# A Minibinder for a Bacterial Lipoyl-Binding Domain

Target, a bacterial lipoyl-binding domain-containing protein: MTTVRGCNLPEDVFYLIEKHVWAKPVDGGSVRVGMTAVAAKLSGGKLAAVTIRKKNLGQPVAQGKSVATVESSKYVGPVVSPVSGTLLRGNDKLEADPNLAVTDPYGEGWIAEIQASAWDAEKGGLATGSDGIAKYQAKLEADGISCE

Starting design, a minibinder of 73 residues: GPPLNLTEEHLEELKKKVSDFDEDEKEAMEKAVKRVQKNPDEWREIITNFFLFIGRTIKLEKVLEFFERVRRQ

A model of the two together, with the target as the first chain:
Amino acid sequence: MTTVRGCNLPEDVFYLIEKHVWAKPVDGGSVRVGMTAVAAKLSGGKLAAVTIRKKNLGQPVAQGKSVATVESSKYVGPVVSPVSGTLLRGNDKLEADPNLAVTDPYGEGWIAEIQASAWDAEKGGLATGSDGIAKYQAKLEADGISCE
Amino acid sequence: GPPLNLTEEHLEELKKKVSDFDEDEKEAMEKAVKRVQKNPDEWREIITNFFLFIGRTIKLEKVLEFFERVRRQ
Repeated sequence: MTTVRGCNLPEDVFYLIEKHVWAKPVDGGSVRVGMTAVAAKLSGGKLAAVTIRKKNLGQPVAQGKSVATVESSKYVGPVVSPVSGTLLRGNDKLEADPNLAVTDPYGEGWIAEIQASAWDAEKGGLATGSDGIAKYQAKLEADGISCE
Repeated sequence: GPPLNLTEEHLEELKKKVSDFDEDEKEAMEKAVKRVQKNPDEWREIITNFFLFIGRTIKLEKVLEFFERVRRQ
């Protein structure tokens, strides 16, 4: 199951729903982070830039704090980390092709990689699986958001 | 449509309404205001989608009321 109100929301990532970001553990013990298809829709669906916060590279970031900025012709907004940890790197592919974050937000469009400092403690506060998708659907309905 | 005339007093009032935003959110809000000034007919869409994007939906109604008031002046 992956589509709610026209928005792709896979069950195999962990969401910080209110901020429209996702986290996914990857091989090597780090966590990849990106914006969801909902954030892509709200940004206008075409990005001019996705820019890592360079001052935070190699530094600890707290859950909910900005790791990147997305920019379109009419909108700009921070992408926050769903987890606490060290900001290891941004996705260099987005420098040349920011719209990967729109066309493949959960795959090649990942935005930041975090060495999570408290993954086991923090993941319980994130939404995932079919229950997480139901919670996201309720949020979309409450806010009047559709990707259709 | 008519231009959106944001005086320094309007900007200070807006800053008070979003005083609990963090540094990055405040910077992004300043950029959103500039986009509204360049696209006054689209101000509601720009502000609404911005607040939804950053997850600040509780404050959205009061900020929309602010922009409605400024537009009527």

The site includes a largely nonpolar patch formed by the target's Ala39, Leu42, Val70, Gly77, Pro78 and Ile145. Beside it, the target's Glu71 to Val76 run through a loop, and charged residues such as Lys19, Arg53 and Asp143 lie around the edge. The binder faces this surface mainly with its second and third helices.

All structures and outcomes described here are predictions from a model, untested by experiment. Each trial mutates the running best, initially the starting design, and is compared with it.

## Around the target's Tyr75

Trial 1 is Asn49Met, in the binder's third helix, where the asparagine only grazes the target's Leu42 and Tyr75. Predicted affinity is essentially unchanged, and the mutation is not kept. Methionine settles against both residues, as suits a flexible nonpolar side chain, but the contacts do not explain why this brings no gain.

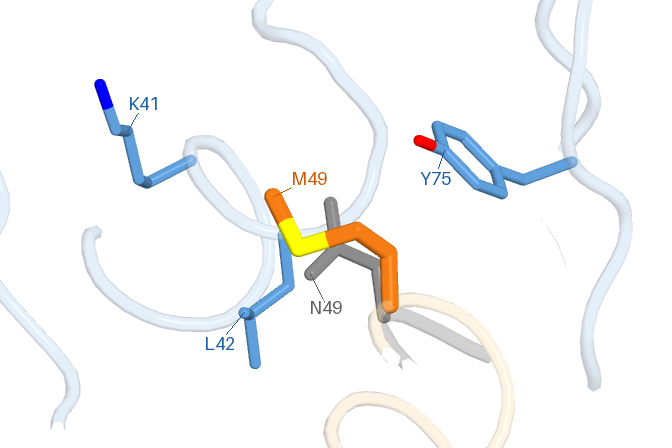
Asn49Met near the target's Lys41, Leu42 and Tyr75, with the old side chain in gray, the new one in orange and target residues in blue. Throughout, dashed lines are the polar contacts of just the one model drawn; some don't hold up in repeat predictions, and the text doesn't count them.

Trial 2, Ala32Arg, replaces a residue in the second helix that has no consistent contact with the target. The variant is expected to be a weaker binder and is set aside. Arginine hydrogen-bonds to the backbone of the target's Lys74 and lies against Tyr75. However, the binder's Arg35 loses its hydrogen bond to the target's Ser72 backbone and its packing with Lys74. Two long, positive side chains about a turn apart may be competing for the same loop.

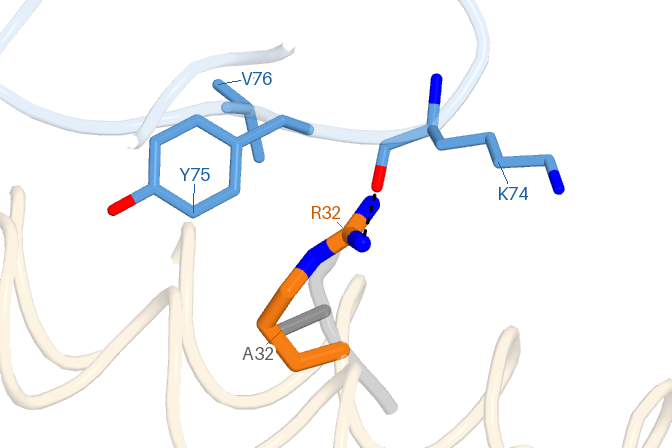
Ala32Arg beside the target's Lys74, Tyr75 and Val76.

## The third helix and the nonpolar patch

Trial 3 tests Leu52Val. The leucine rests against the target's Leu42, Asp143 and Ile145, and its backbone hydrogen-bonds to the target's His20. By the model, the variant is far less likely to bind, so leucine stays. No reliable bound arrangement emerges. Valine is shorter and branches next to the backbone, so it may fail to reach the patch while also fitting the helix less well.

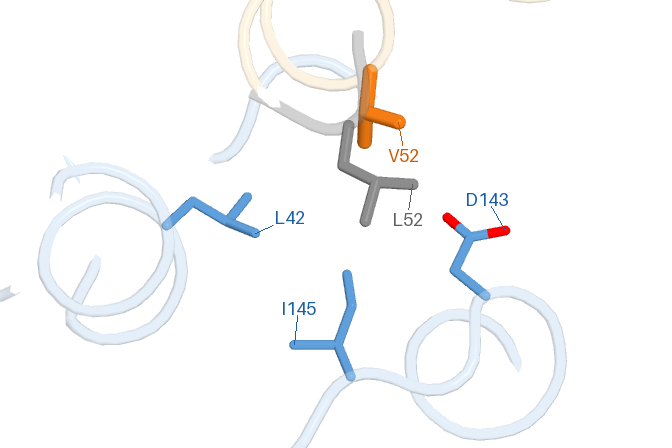
Leu52Val with the target's Leu42, Asp143 and Ile145.

Trial 4, Arg35Glu/Leu52Tyr, changes the same leucine along with an arginine in the second helix. Arg35 forms a salt bridge with the target's Glu71, hydrogen-bonds to the backbone of Ser72 and Ser73, and lies along Lys74 and Tyr75. Predicted affinity is much lower, and the pair is dropped. Glutamate retains only the packing with the target's Lys74. Tyrosine touches the target's Leu42 and Asp143 but loses Ile145 and the His20 bond, while the binder's Phe53 loses the target's Leu42. Charge reversal near the target's Glu71 and a poorly fitting tyrosine are both plausible causes, and this trial cannot separate them.

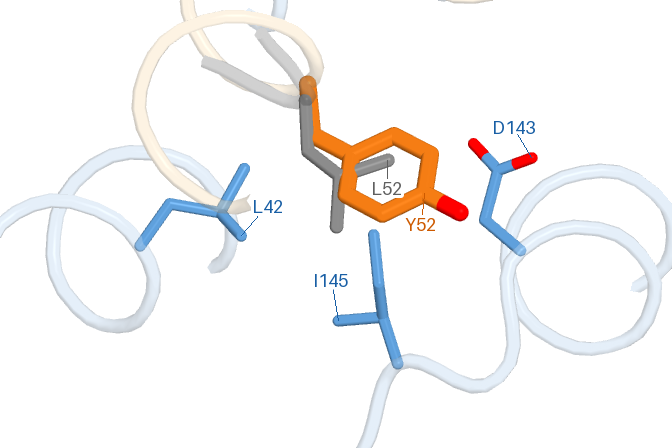
Leu52Tyr with the target's Leu42, Asp143 and Ile145.

In trial 5, Phe50Lys alters a third-helix residue that only brushes the target's Tyr75 and Val76. The mutation is predicted to diminish binding sharply and is discarded. The model cannot place the binder with confidence. Such light contacts do not account for the loss; the ring may support the binder's own fold, or a charge may be poorly tolerated there.

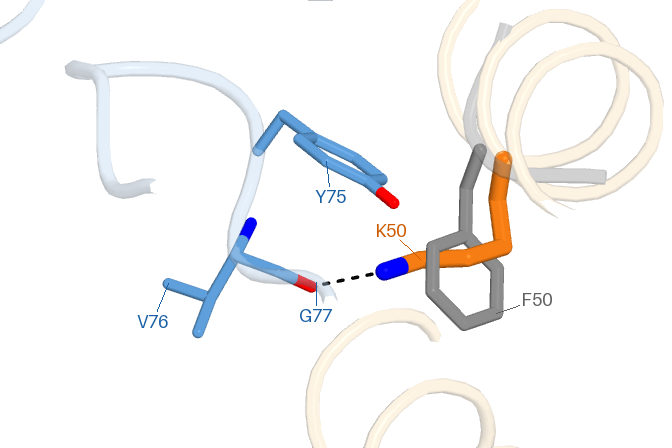
Phe50Lys near the target's Tyr75, Val76 and Gly77.

Trial 6 combines Glu25Gln/Phe53Asp. The binder's Glu25 forms a salt bridge with the target's Lys19, and its Phe53 nestles among the target's Ala39, Leu42, Ser43, Val70 and Gly77. The variant scores far below the running best and goes no further. It has no dependable docked structure. Burying a carboxylate in a nonpolar hollow is probably costly, although removing the charge opposite the target's Lys19 could also contribute.

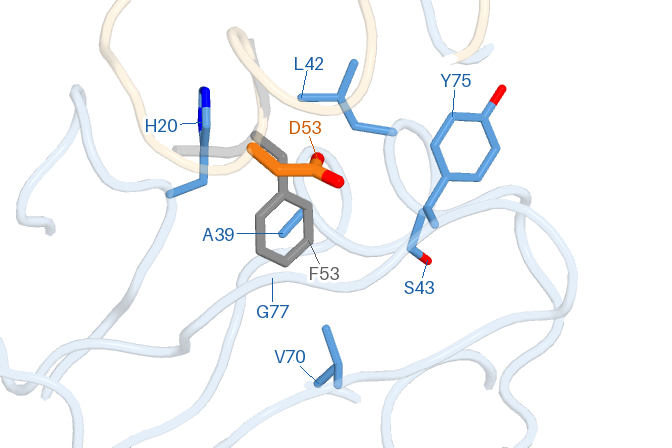
Phe53Asp, overlaid on the earlier design's pose, among the target's Ala39, Leu42, Ser43, Val70 and Gly77.

Trial 7, Asp22Ser/Phe53Ala, changes the same phenylalanine and a loop aspartate that lightly touches the target's Lys65. Predicted affinity is lower, so neither mutation is retained. Serine makes no lasting contact, and alanine touches only the target's Tyr75. Elsewhere, the binder's Asp24 gains a hydrogen bond to the target's Ser66 backbone, Glu27 pairs with the target's Arg53, and Ile46 meets the target's Lys74. The binder's Arg35 loses its bond to the target's Ser73. The vacated hollow is the likelier cause, though the serine's effect is not isolated.

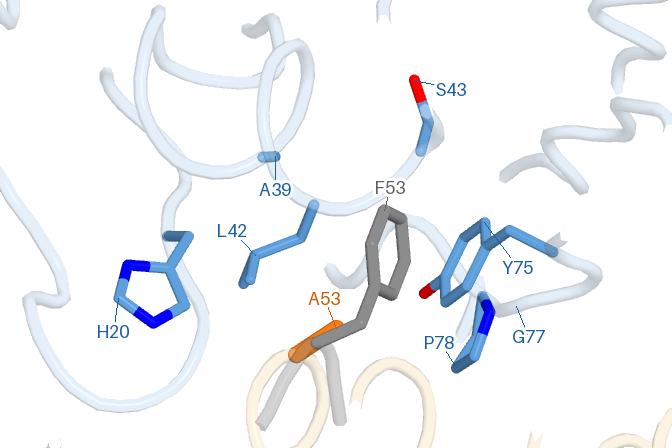
Phe53Ala with the target's Ala39, Leu42, Ser43 and Tyr75.

Trial 8 puts Phe53His alone into that hollow. The variant scores about level with the running best, which keeps its phenylalanine. Histidine packs against the target's Ala39, Leu42 and Tyr75, and hydrogen-bonds to Ser43, Tyr75 and the Ala39 backbone. Contact with the target's Val70 and Gly77 disappears, and the binder's Ile54 leaves the target's Pro78. A polar ring can apparently serve here, with hydrogen bonds offsetting lost nonpolar contact.

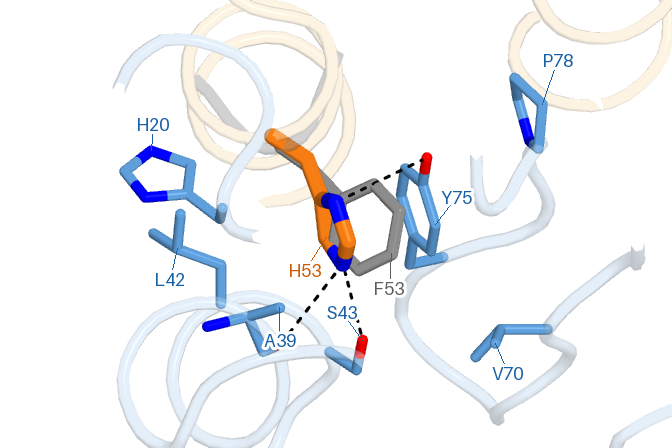
Phe53His among the target's Ala39, Leu42, Ser43, Val70 and Tyr75.

## The second helix and its polar partners

Trial 9 is Arg35Lys, at the residue that pairs with the target's Glu71, bonds to the Ser72 and Ser73 backbone, and rests on Lys74 and Tyr75. This change is predicted to boost binding, and the variant becomes the running best. Lysine preserves the salt bridge and the Ser72 bond while packing along the target's Glu71, Ser73, Lys74, Tyr75 and Val76. Its slimmer tip may let it follow the loop more closely while supplying the same charge.

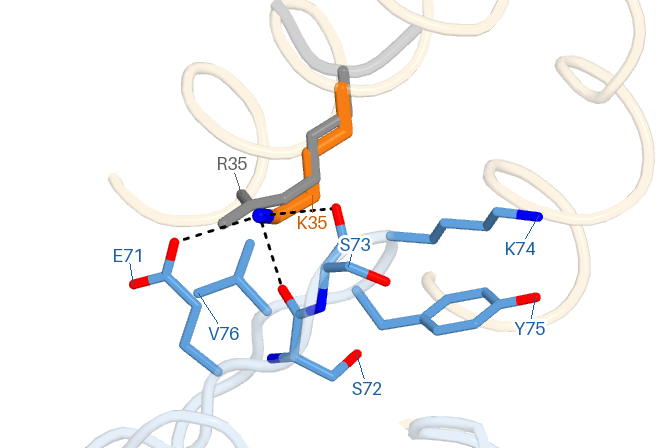
Arg35Lys along the target's Glu71 to Val76.

Trial 10 introduces Asp24Ser/Asn39His. The binder's Asp24 forms a salt bridge with the target's Arg53 and touches Ser66, while its loop residue Asn39 just reaches the target's Lys74. Predicted affinity is higher, and both mutations join Lys35 in the running best. Serine only skims the target's Arg53, Ser66 and Pro78, but the binder's Glu27 takes over the salt bridge. Histidine now lies against the target's Lys74. The exchange of acidic partners, the added packing, or both could explain the gain.

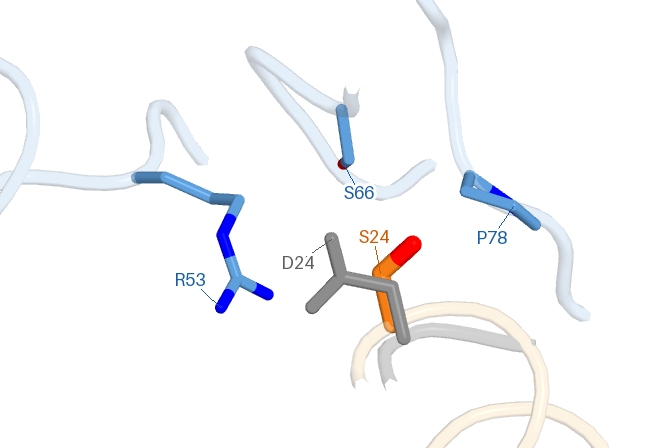
Asp24Ser near the target's Arg53, Ser66 and Pro78.

Trial 11, Ala32Gln, changes an alanine that now makes slight contact with the target's Val76. The result is expected to be a stronger binder and becomes the running best. Glutamine hydrogen-bonds to the backbone of the target's Lys74 and Val76 and packs against Val76. Hydrogen bonds from the binder's Lys35 to the target's Ser73, and from its Glu45 to the target's Tyr75, are lost. A neutral amide can both donate and accept hydrogen bonds, which probably suits this exposed backbone. It also avoids the extra charge of the arginine in trial 2, although that was tried beside Arg35 rather than Lys35.

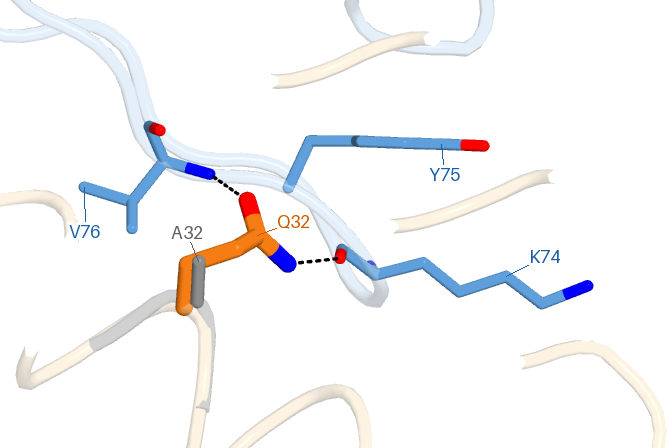
Ala32Gln beside the target's Lys74, Tyr75 and Val76.

Trial 12, Ser24Asp/Lys35Arg, restores two starting residues. The serine lies loosely by the target's Arg53, Ser66 and Pro78; the lysine pairs with the target's Glu71, bonds to Ser72 and packs along the loop. The variant scores below the running best, so Ser24 and Lys35 remain. Aspartate regains the target's Arg53 and Ser66, but the binder's Glu27 loses its salt bridge. Arginine keeps the Ser72 bond and much of the packing, yet no longer pairs with the target's Glu71. This agrees with the preference for lysine in trial 9, without showing how much each mutation costs.

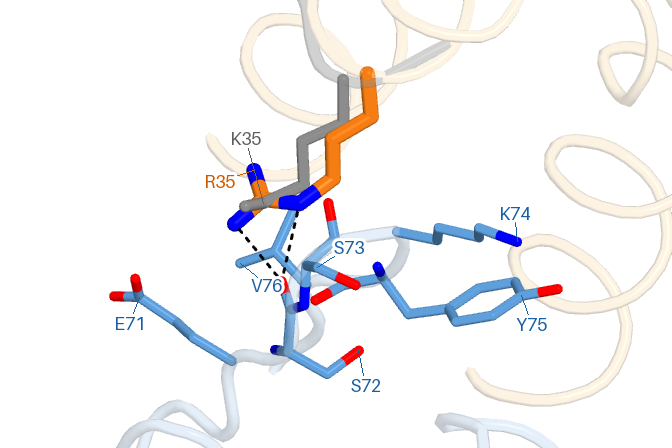
Lys35Arg along the target's Glu71 to Val76.

## The nonpolar patch and its charged rim

Trial 13 tests Thr57Val in the fourth helix, where threonine sits at the fringe of the target's Lys139 and Asp143. Predicted affinity hardly moves, and threonine is retained. The similarly shaped valine makes the same faint contacts, while the binder's Gln32 loses its packing with the target's Val76. The threonine hydroxyl appears to contribute little.

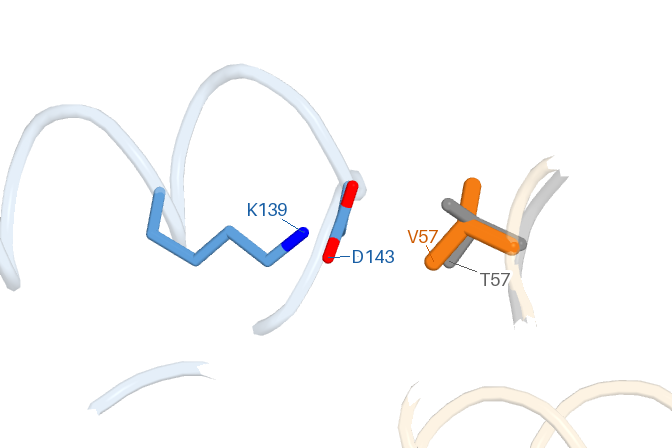
Thr57Val near the target's Lys139 and Asp143.

Trial 14 is Glu27Tyr/Phe53Asp. The binder's Glu27 pairs with the target's Arg53, and its Phe53 now contacts the target's Ala39, Leu42, Val70, Gly77 and Pro78. The model finds this variant much less likely to bind, and it is not carried forward. No convincing complex forms. The shared aspartate is the natural suspect here and in trial 6, but each variant also removes a salt-bridging glutamate.

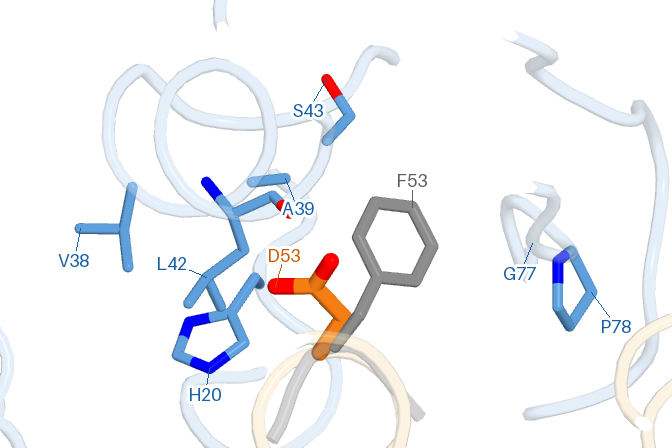
Phe53Asp, superimposed on the earlier design's pose, with the target's Ala39, Leu42, Ser43, Gly77 and Pro78.

In trial 15, Leu52Phe replaces the leucine that contacts the target's Leu42, Asp143 and Ile145 and bonds through its backbone to His20. The variant is expected to bind about as well, and leucine stays. Phenylalanine reproduces all these contacts, suggesting that the position needs nonpolar reach and has room for a ring. Ring size alone is therefore unlikely to explain trial 4.

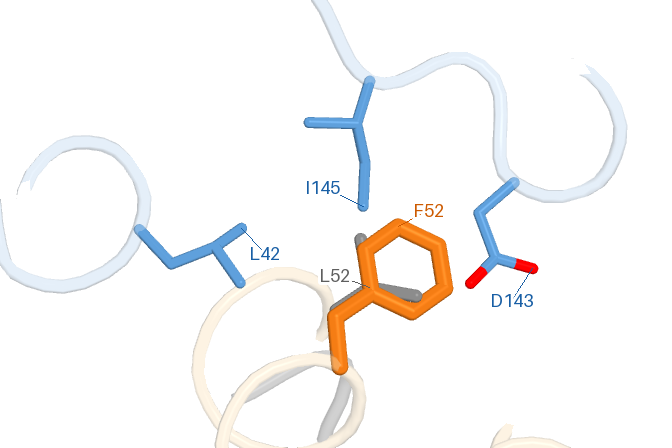
Leu52Phe with the target's Leu42, Asp143 and Ile145.

Trial 16, Glu25Asp, shortens the side chain that forms a salt bridge with the target's Lys19. Predicted affinity is similar, and the running best stands. Aspartate only grazes the target's Lys19 and Pro78. The salt bridge thus seems dispensable, at least while a negative charge remains nearby.

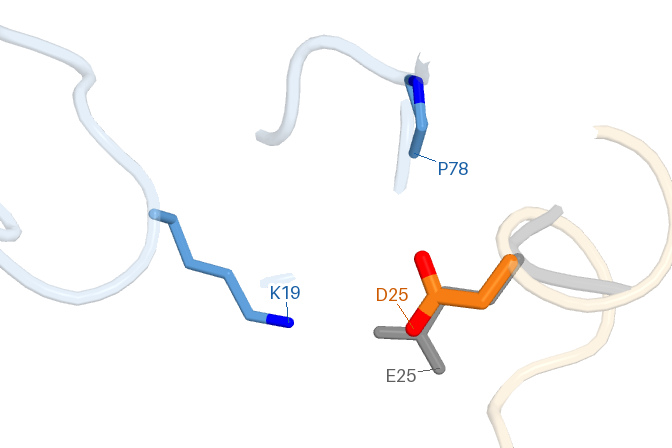
Glu25Asp near the target's Lys19 and Pro78.

## The complete interface

The overall best is the design from trial 11, carrying Asp24Ser/Ala32Gln/Arg35Lys/Asn39His. Its interface is modelled with confidence, and its predicted affinity is much higher than that of the starting design.

Final design: GPPLNLTEEHLEELKKKVSDFDESEKEAMEKQVKKVQKHPDEWREIITNFFLFIGRTIKLEKVLEFFERVRRQ

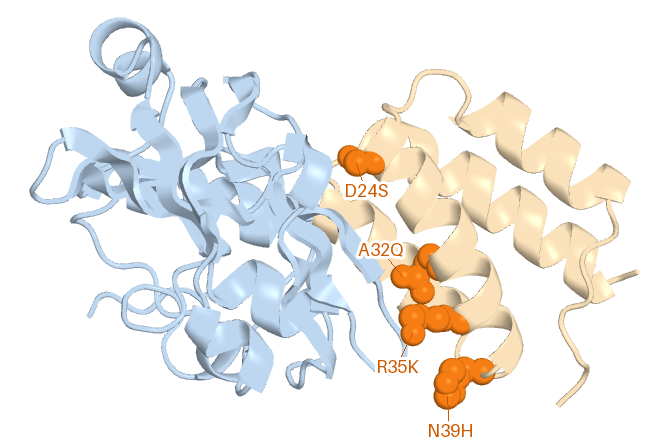
The final complex, with the target in pale blue, the binder in pale orange and the side chains that differ from the start as orange spheres.

The predictions favor a nonpolar anchor on the binder's third helix. Position 52 suits leucine or phenylalanine against the target's Leu42 and Ile145. Position 53 suits a ring, phenylalanine or histidine, beside the target's Ala39 and Leu42. Phe50 is worth preserving despite its modest contact.

Along the target's loop, the predictions favor lysine at binder position 35, facing the target's Glu71, and glutamine at 32, bonding to the backbone of the target's Lys74 and Val76. Ser24 and His39 are favored as a pair, with the binder's Glu27 meeting the target's Arg53. The changes tried at binder positions 49 and 57, and aspartate at 25, make little predicted difference.

The model disfavors valine at binder position 52, lysine at 50, and arginine at 32 beside Arg35. Aspartate or alanine at 53, glutamate at 35 and tyrosine at 52 also merit caution, though each was tried only alongside another mutation.